The target is a Hymenobacter toxin of the RelE/ParE family, from a type II toxin-antitoxin system, or possibly one domain of it.

Target: MSETARTVNLTETFLDGLAAIQAYQGQAEAAKGRQLSSAIVDFACDVIGAFPHAYPRHHIPQHPDRDYRRAVFRRDYVLIYRVTENEVTFLLIYGARQNPPDTLPE

Starting nanobody: QVQLVESGGGLVQAGGSLRLSCAASGSLSSFFAIGWYRQAPGKERELVAAIIIRKGSTYYADSVKGRFTISRDNAKNTVYLQMNSLKPEDTAVYYCAAKPLRSNRIYWGQGTQVTVSS

Computed backbone of the complex, before any changes:
Amino acid sequence: MSETARTVNLTETFLDGLAAIQAYQGQAEAAKGRQLSSAIVDFACDVIGAFPHAYPRHHIPQHPDRDYRRAVFRRDYVLIYRVTENEVTFLLIYGARQNPPDTLPE
Amino acid sequence: QVQLVESGGGLVQAGGSLRLSCAASGSLSSFFAIGWYRQAPGKERELVAAIIIRKGSTYYADSVKGRFTISRDNAKNTVYLQMNSLKPEDTAVYYCAAKPLRSNRIYWGQGTQVTVSS
């Protein structure tokens, strides 16, 4: 058990999703897209990074022994992340009204 | 060892206000974040509000945004939750939780009951 804080890891898939959200929400005004993506990163890194177990377990049948979680940001965006002893890893972000993408990477 | 003591809970009519206090045994600067959770009977604990100590930034669950305000008094080593426009669904035990700057351990207070009557 580590006494140091967990490292927050943002995967390429999560960052791609975030970039798409920024571009879509910034179509009329790019600064609003950047403000939104910055707020999501702050939520992921600071709030979830501090309290990774604050959100419900997200069951993935292929990995029943792993701690995946599902958080919803401002009722609009779903963040899927995994918690281990040393890391919080953000795997996916998508719109709350959309179907999730296919099987998550490890 | 960190100790957190909540106070300020009670019975209040819908539409009323309460202020919860979370007094820490040491300086608030030793924490990365302090938050308030609540747990209603038969439900899981949920994070209601948090403050990131060094940034001063705050987070609120959507269900309380605009009605609740988290704040701090560094001189008193205390974090507050001001709860306005209270609703019966806000009825729960409210817990203070603190994450130290250099540890993954979460310290919890004993909880304080908030009951909102209709």
């Amino acid at each position: 058990m580590s006494e140091t804080a967990r490292t927050v890891n943002l995967t390429e898939t999560f960052l791609d999703g975030l970039a798409a959200i920024q571009a879509y929400q910034g179509q009329a005004e790019a600064a609003k897209g950047r403000q939104l993506s910055s707020a999501i990163v702050d939520f992921a890194c600071d709030v979830i990074g501090a309290f990774p177990h604050a959100y419900p377990r997200h069951h993935i049948p292929q990995h029943p022994d792993r701690d995946y979680r599902r958080a919803v940001f401002r009722r609009d965006y779903v963040l899927i992340y995994r918690v281990t002893e040393n890391e919080v890893t953000f795997l996916l972000i998508y719109g709350a009204r959309q179907n999730p993408p296919d099987t998550l990477p490890e | 060892q960190v100790q957190l003591v909540e106070s300020g809970g009670g019975l209040v009519q819908a539409g009323g206000s309460l202020r919860l206090s979370c007094a820490a045994s040491g300086s608030l600067s030793s924490f990365f974040a302090i938050g308030w959770y609540r747990q209603a009977p038969g439900k899981e604990r949920e994070l209601v509000a948090a403050i990131i100590i060094r940034k001063g930034s705050t987070y609120y669950a959507d269900s309380v945004k605009g009605r609740f305000t988290i704040s701090r008094d560094n001189a008193k080593n205390t974090v507050y939750l001001q709860m306005n426009s209270l609703k019966p669904e806000d009825t729960a035990v409210y817990y203070c939780a603190a994450k130290p700057l250099r540890s993954n351990r979460i310290y919890w207070g004993q909880g304080t009951q908030v009951t909102v009557s209709s």

The site combines a helical stretch (D42, F43, D46, V47, G49, A50) with loops, including residues 2–6, F51, A54, Y55, R74, R75 and E85. Numbering is sequential along each chain, not an antibody scheme. All structures and binding effects here are a model's predictions, and none has been measured.

Each design mutates the parent, meaning the best nanobody so far. F32K+I34V changes CDR1, where F32 rests against target D46 and A50, and I34 grazes target F51. The predicted verdict for binding is severe impairment. The model cannot place this variant reliably, leaving no contacts to explain why.

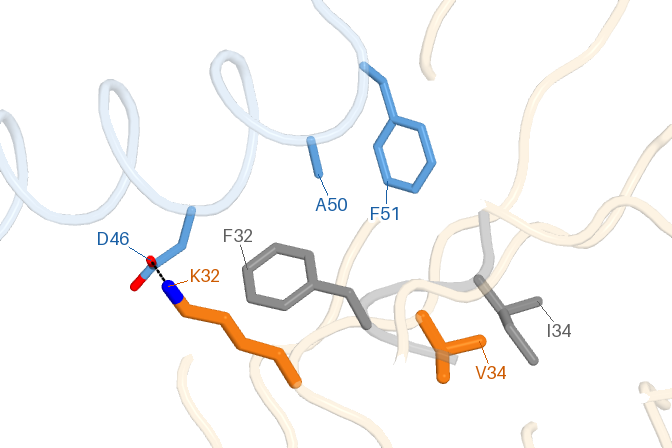
F32K+I34V near target D46, A50 and F51, with old side chains gray, new ones orange and target residues blue. Each close-up shows one of several predicted models, with close polar atoms joined by dashes; some don't hold up in repeat predictions, and the text doesn't count them.

R102I+N104Y+I106M changes CDR3. R102 brushes target E3 and A5, N104 hydrogen-bonds to the backbone of target T4 and R6, and I106 leans on target F51. Compared with the parent, predicted affinity falls sharply, with no dependable pose. Losing the asparagine's hydrogen bonds may contribute.

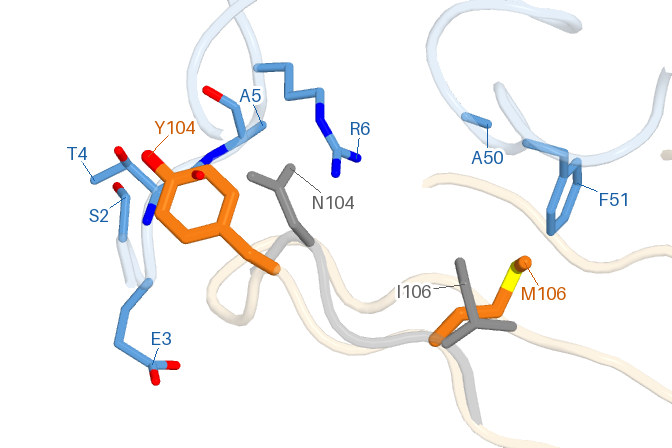
N104Y+I106M, overlaid on the parent's pose, near target residues 2–6 and F51.

R102K+N104Y replaces the same two residues facing the target's N-terminus and leaves I106 alone. By the model's reckoning, this is a weaker binder. K102 skims target E3 and T4, while Y104 lies against target R6 without the backbone hydrogen bonds. A bulky ring is probably a poor substitute for a small amide that can both donate and accept them.

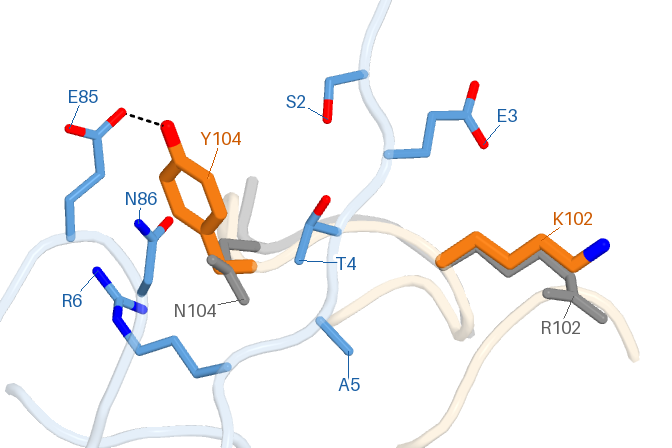
R102K+N104Y beside target residues 2–6 and E85.

F32Q+R102Y+R105Y replaces the phenylalanine on target D46 and A50, the arginine near target E3 and A5, and an arginine with no lasting contact. This variant is expected to gain affinity, and becomes the parent. Q32 keeps only the A50 contact, Y102 lightly touches target residues 3–5, and Y105 stays clear. These contacts don't explain the gain, and no single mutation can take credit.

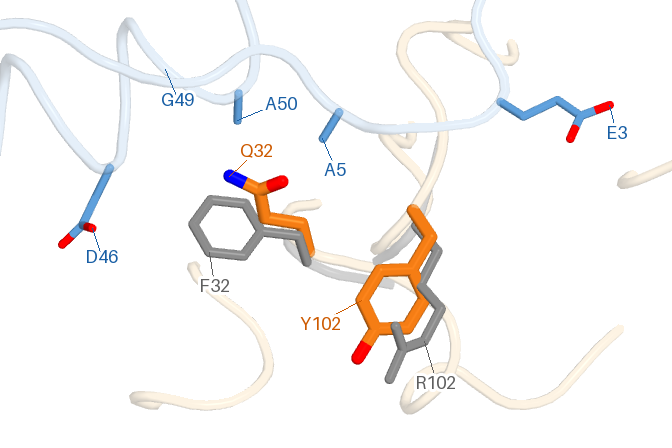
F32Q+R102Y near target E3, A5, D46 and A50.

A33S+I34L alters an alanine set against target F51 and the isoleucine that grazes it. The computed result is a large loss in affinity, without a trustworthy pose. A hydroxyl may be unwelcome beside that hydrophobic ring, though the leucine could also be responsible.

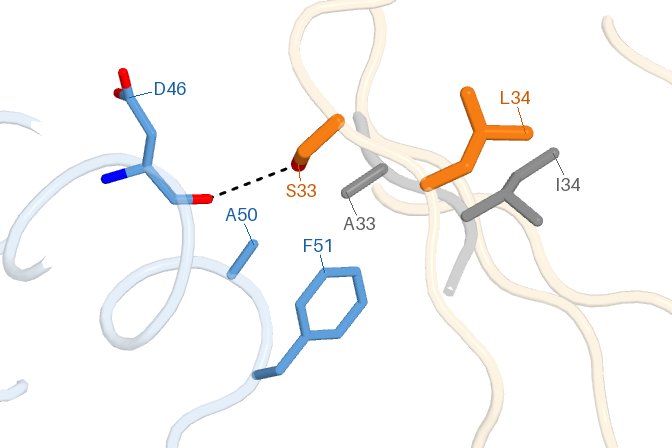
A33S+I34L near target D46, A50 and F51.

In I34T+A50G+K55H, binder I34 and A50 start at the fringe of target F51, and K55 forms a salt bridge with target D46. With these mutations, binding is predicted to suffer badly, and no clear pose emerges. Histidine is shorter than lysine and mostly neutral, so it would probably give up the salt bridge.

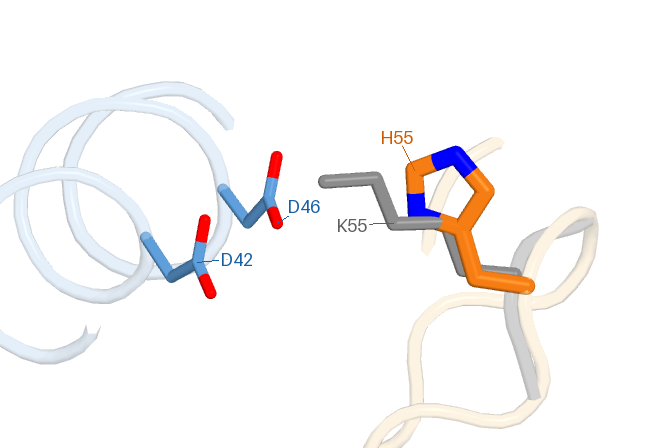
K55H, overlaid on the parent's pose, near target D42 and D46.

G35L+Y59F changes a glycine just within reach of target F51 and a tyrosine covering target F43 and V47, which in the starting design also hydrogen-bonds to target Y55. Relative to the parent, modelled affinity is far lower, and the placement is uncertain. Leucine may crowd the space around F51, but the missing hydroxyl cannot be excluded as a cause.

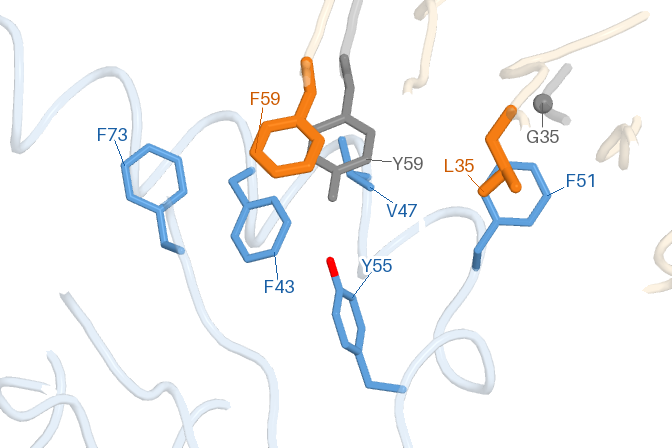
G35L+Y59F near target F43, V47, F51 and Y55.

I34V+G35I alters two neighbors that only skim target F51. The model reckons this a much weaker binder. I35 now presses on F51 and V34 loses touch. Binder A50 and Y59 pick up target V47 and F73, respectively, but binder Q32, Y37 and K55 lose their packing against target A50, F51 and D46. Added bulk at 35 seems to displace the interface around it.

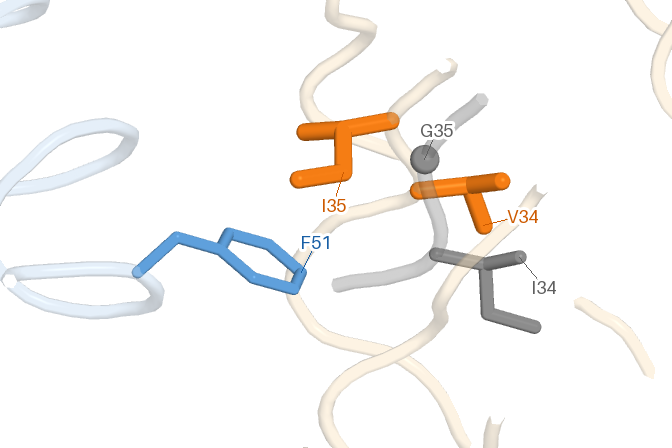
I34V+G35I beside target F51.

I34V+Y102F+N104Y changes light contacts with target F51 and residues 3–5, along with the asparagine now hydrogen-bonded to the backbone of target T4, R6 and E85. The variant is expected to lose much of its affinity and has no reliable pose. N104Y is the common thread with two earlier losses, although it never appears alone.

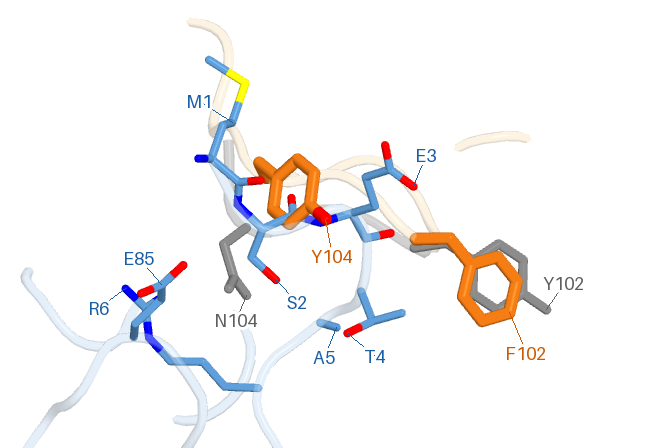
Y102F+N104Y, overlaid on the parent's pose, near target residues 1–6 and E85.

I34V+P100A trims the isoleucine near target F51 and replaces a CDR3 proline that makes no persistent contact. The prediction is a gain in affinity, so both mutations carry forward. V34 still grazes F51 and A100 stays off the target. Y102 gains a backbone-to-backbone hydrogen bond with target A5, while N104 loses its bond to target T4. Removing proline may let the loop settle differently. Evidently I34V can be tolerated, which points to its partners in the earlier losses.

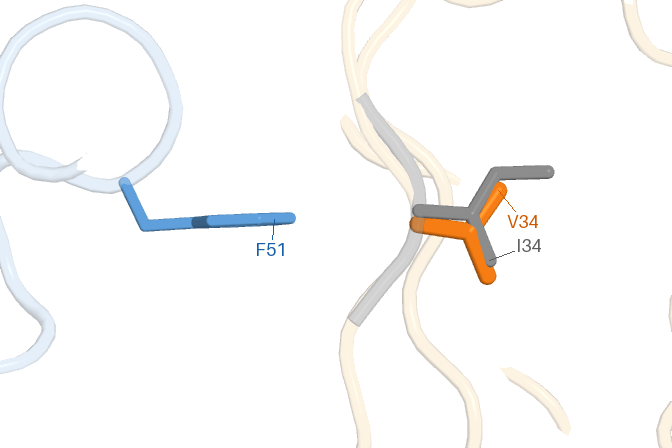
I34V beside target F51.

Y102K+S103F changes the residue whose backbone bonds to target A5 and a serine brushing target T4 and A5. The computed verdict is a large impairment, with no convincing placement. Lysine could make the same backbone bond in principle, so lost aromatic character at 102 or crowding at 103 may be the problem.

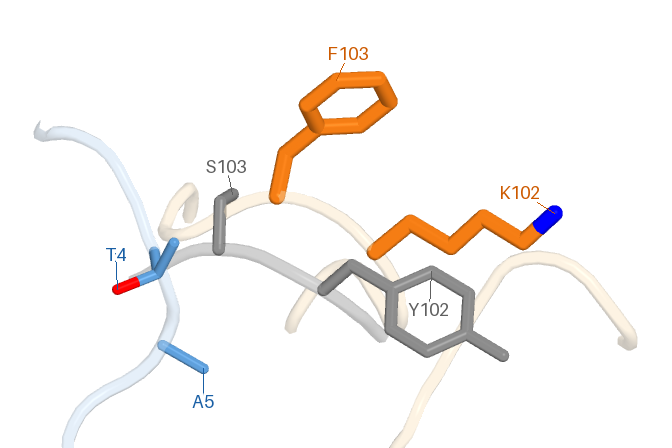
Y102K+S103F, overlaid on the parent's pose, near target T4 and A5.

G35N+I52V+I106V involves the glycine near target F51 and the isoleucines resting on target D46 and F51, respectively. Against the parent, predicted affinity drops steeply and the pose is unresolved. Shortening both isoleucines could loosen the packing, while asparagine again adds bulk at 35.

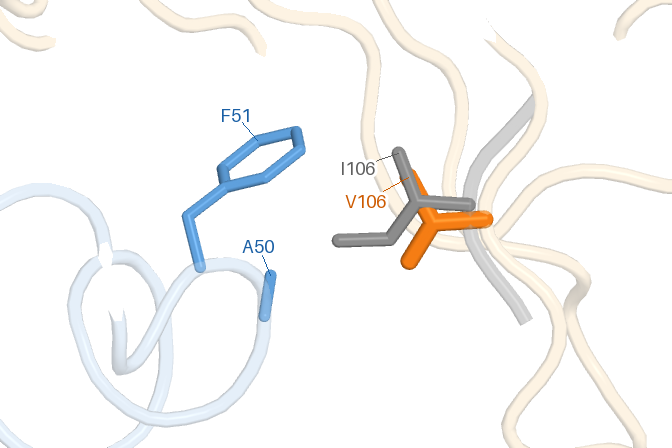
I106V, overlaid on the parent's pose, near target A50 and F51.

K55L+S103Y replaces the lysine paired with target D46 and the serine near target T4 and A5. In the model's estimate, this is a far weaker binder. The nanobody adopts a different pose, with L55 against target L18, A19 and Q22, its backbone hydrogen-bonded to Q22, and Y103 making no stable contact. Leucine cannot form the salt bridge, which may have helped fix the original orientation.

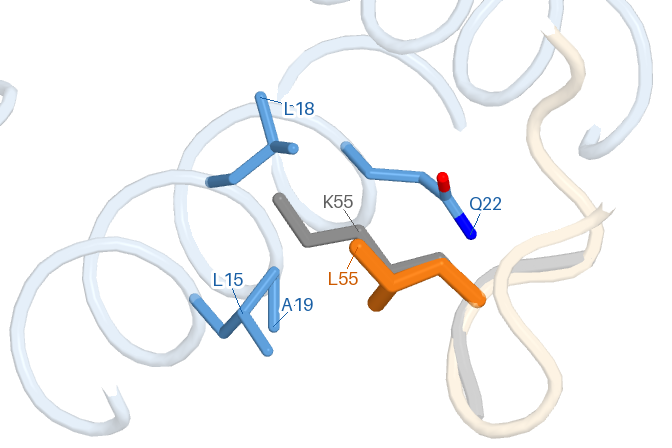
K55L, with the old binder overlaid on the new pose, near target L15, L18, A19 and Q22.

V34P+K99G changes the valine grazing target F51 and a lysine lying across target A50 and F51. The variant is predicted to lose affinity heavily and cannot be placed with confidence. Glycine removes the lysine's hydrocarbon stem, and proline may distort the strand at the end of CDR1.

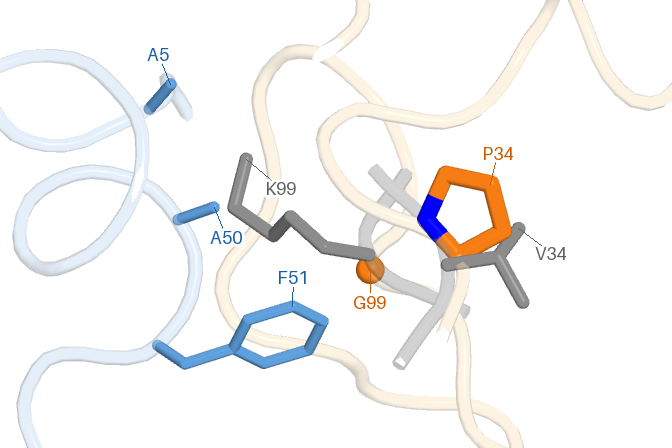
V34P+K99G, overlaid on the parent's pose, near target A5, A50 and F51.

R54E+Y59F reverses the charge of a CDR2 residue with no regular contact and removes the hydroxyl from the ring on target F43 and V47. Modelled affinity rises, making this the new parent. F59 keeps both contacts, so the hydroxyl looks dispensable and G35L becomes the likelier culprit in G35L+Y59F. E54 remains off the target, and the contacts don't show which mutation helps.

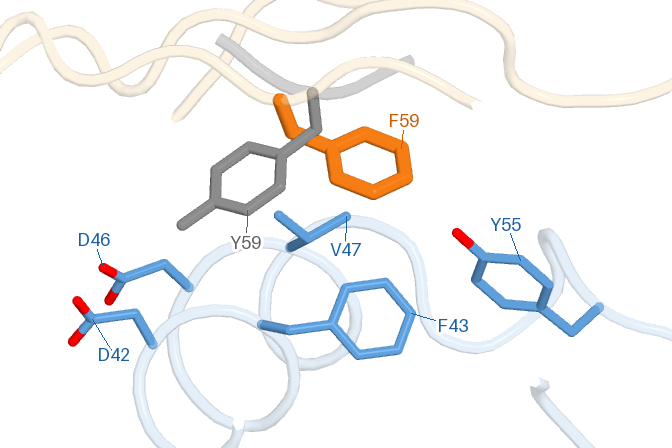
Y59F near target F43, V47 and Y55.

F59I+S103L+I106M replaces that ring, the serine skimming target S2, T4 and A5, and the isoleucine on target F51. Binding is predicted to be strongly impaired, with no credible pose. Isoleucine may cover the F43/V47 patch less well than a flat ring, but enlarging 103 and changing 106 have also accompanied other losses.

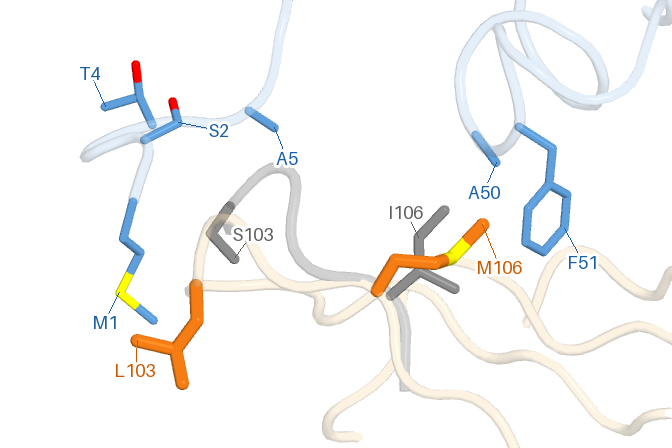
S103L+I106M, overlaid on the parent's pose, near target S2, T4, A5, A50 and F51.

The best design overall carries F32Q+I34V+R54E+Y59F+P100A+R102Y+R105Y. It is predicted to bind far better than the starting nanobody, and the model is confident in its interface.

Final sequence: QVQLVESGGGLVQAGGSLRLSCAASGSLSSFQAVGWYRQAPGKERELVAAIIIEKGSTFYADSVKGRFTISRDNAKNTVYLQMNSLKPEDTAVYYCAAKALYSNYIYWGQGTQVTVSS

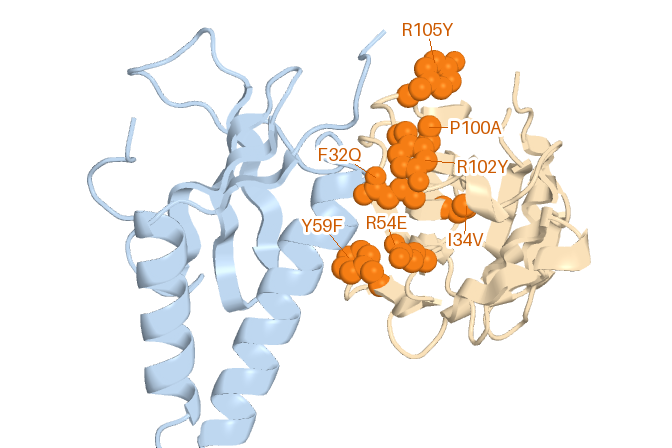
The final complex, with the target pale blue, the binder pale orange and the mutated side chains as orange spheres.

The predictions favor a close hydrophobic fit around target F51, supplied by binder A33, Y37, I106 and the stem of K99, with G35 leaving room. Framework Y37 and L47 cover target A54, and binder Q32 meets target A50. Target F43 and V47 suit an aromatic ring at binder 59, while target D46 suits a positive K55 with I52 alongside.

At the edges, the favored contacts are to the target's backbone: binder N104 bonds to R6 and E85, the main chain of Y102 to A5, and D62 to R75. Binder K65 still sits near the like charge of target R74, a pairing these designs leave untested.

The predictions argue against bulk at binder 35 or 103, tyrosine at 104, and replacing K55 or I106, though each was tested only in combination. The predicted gains come from mutation sets that preserve the central contacts and mostly alter peripheral residues.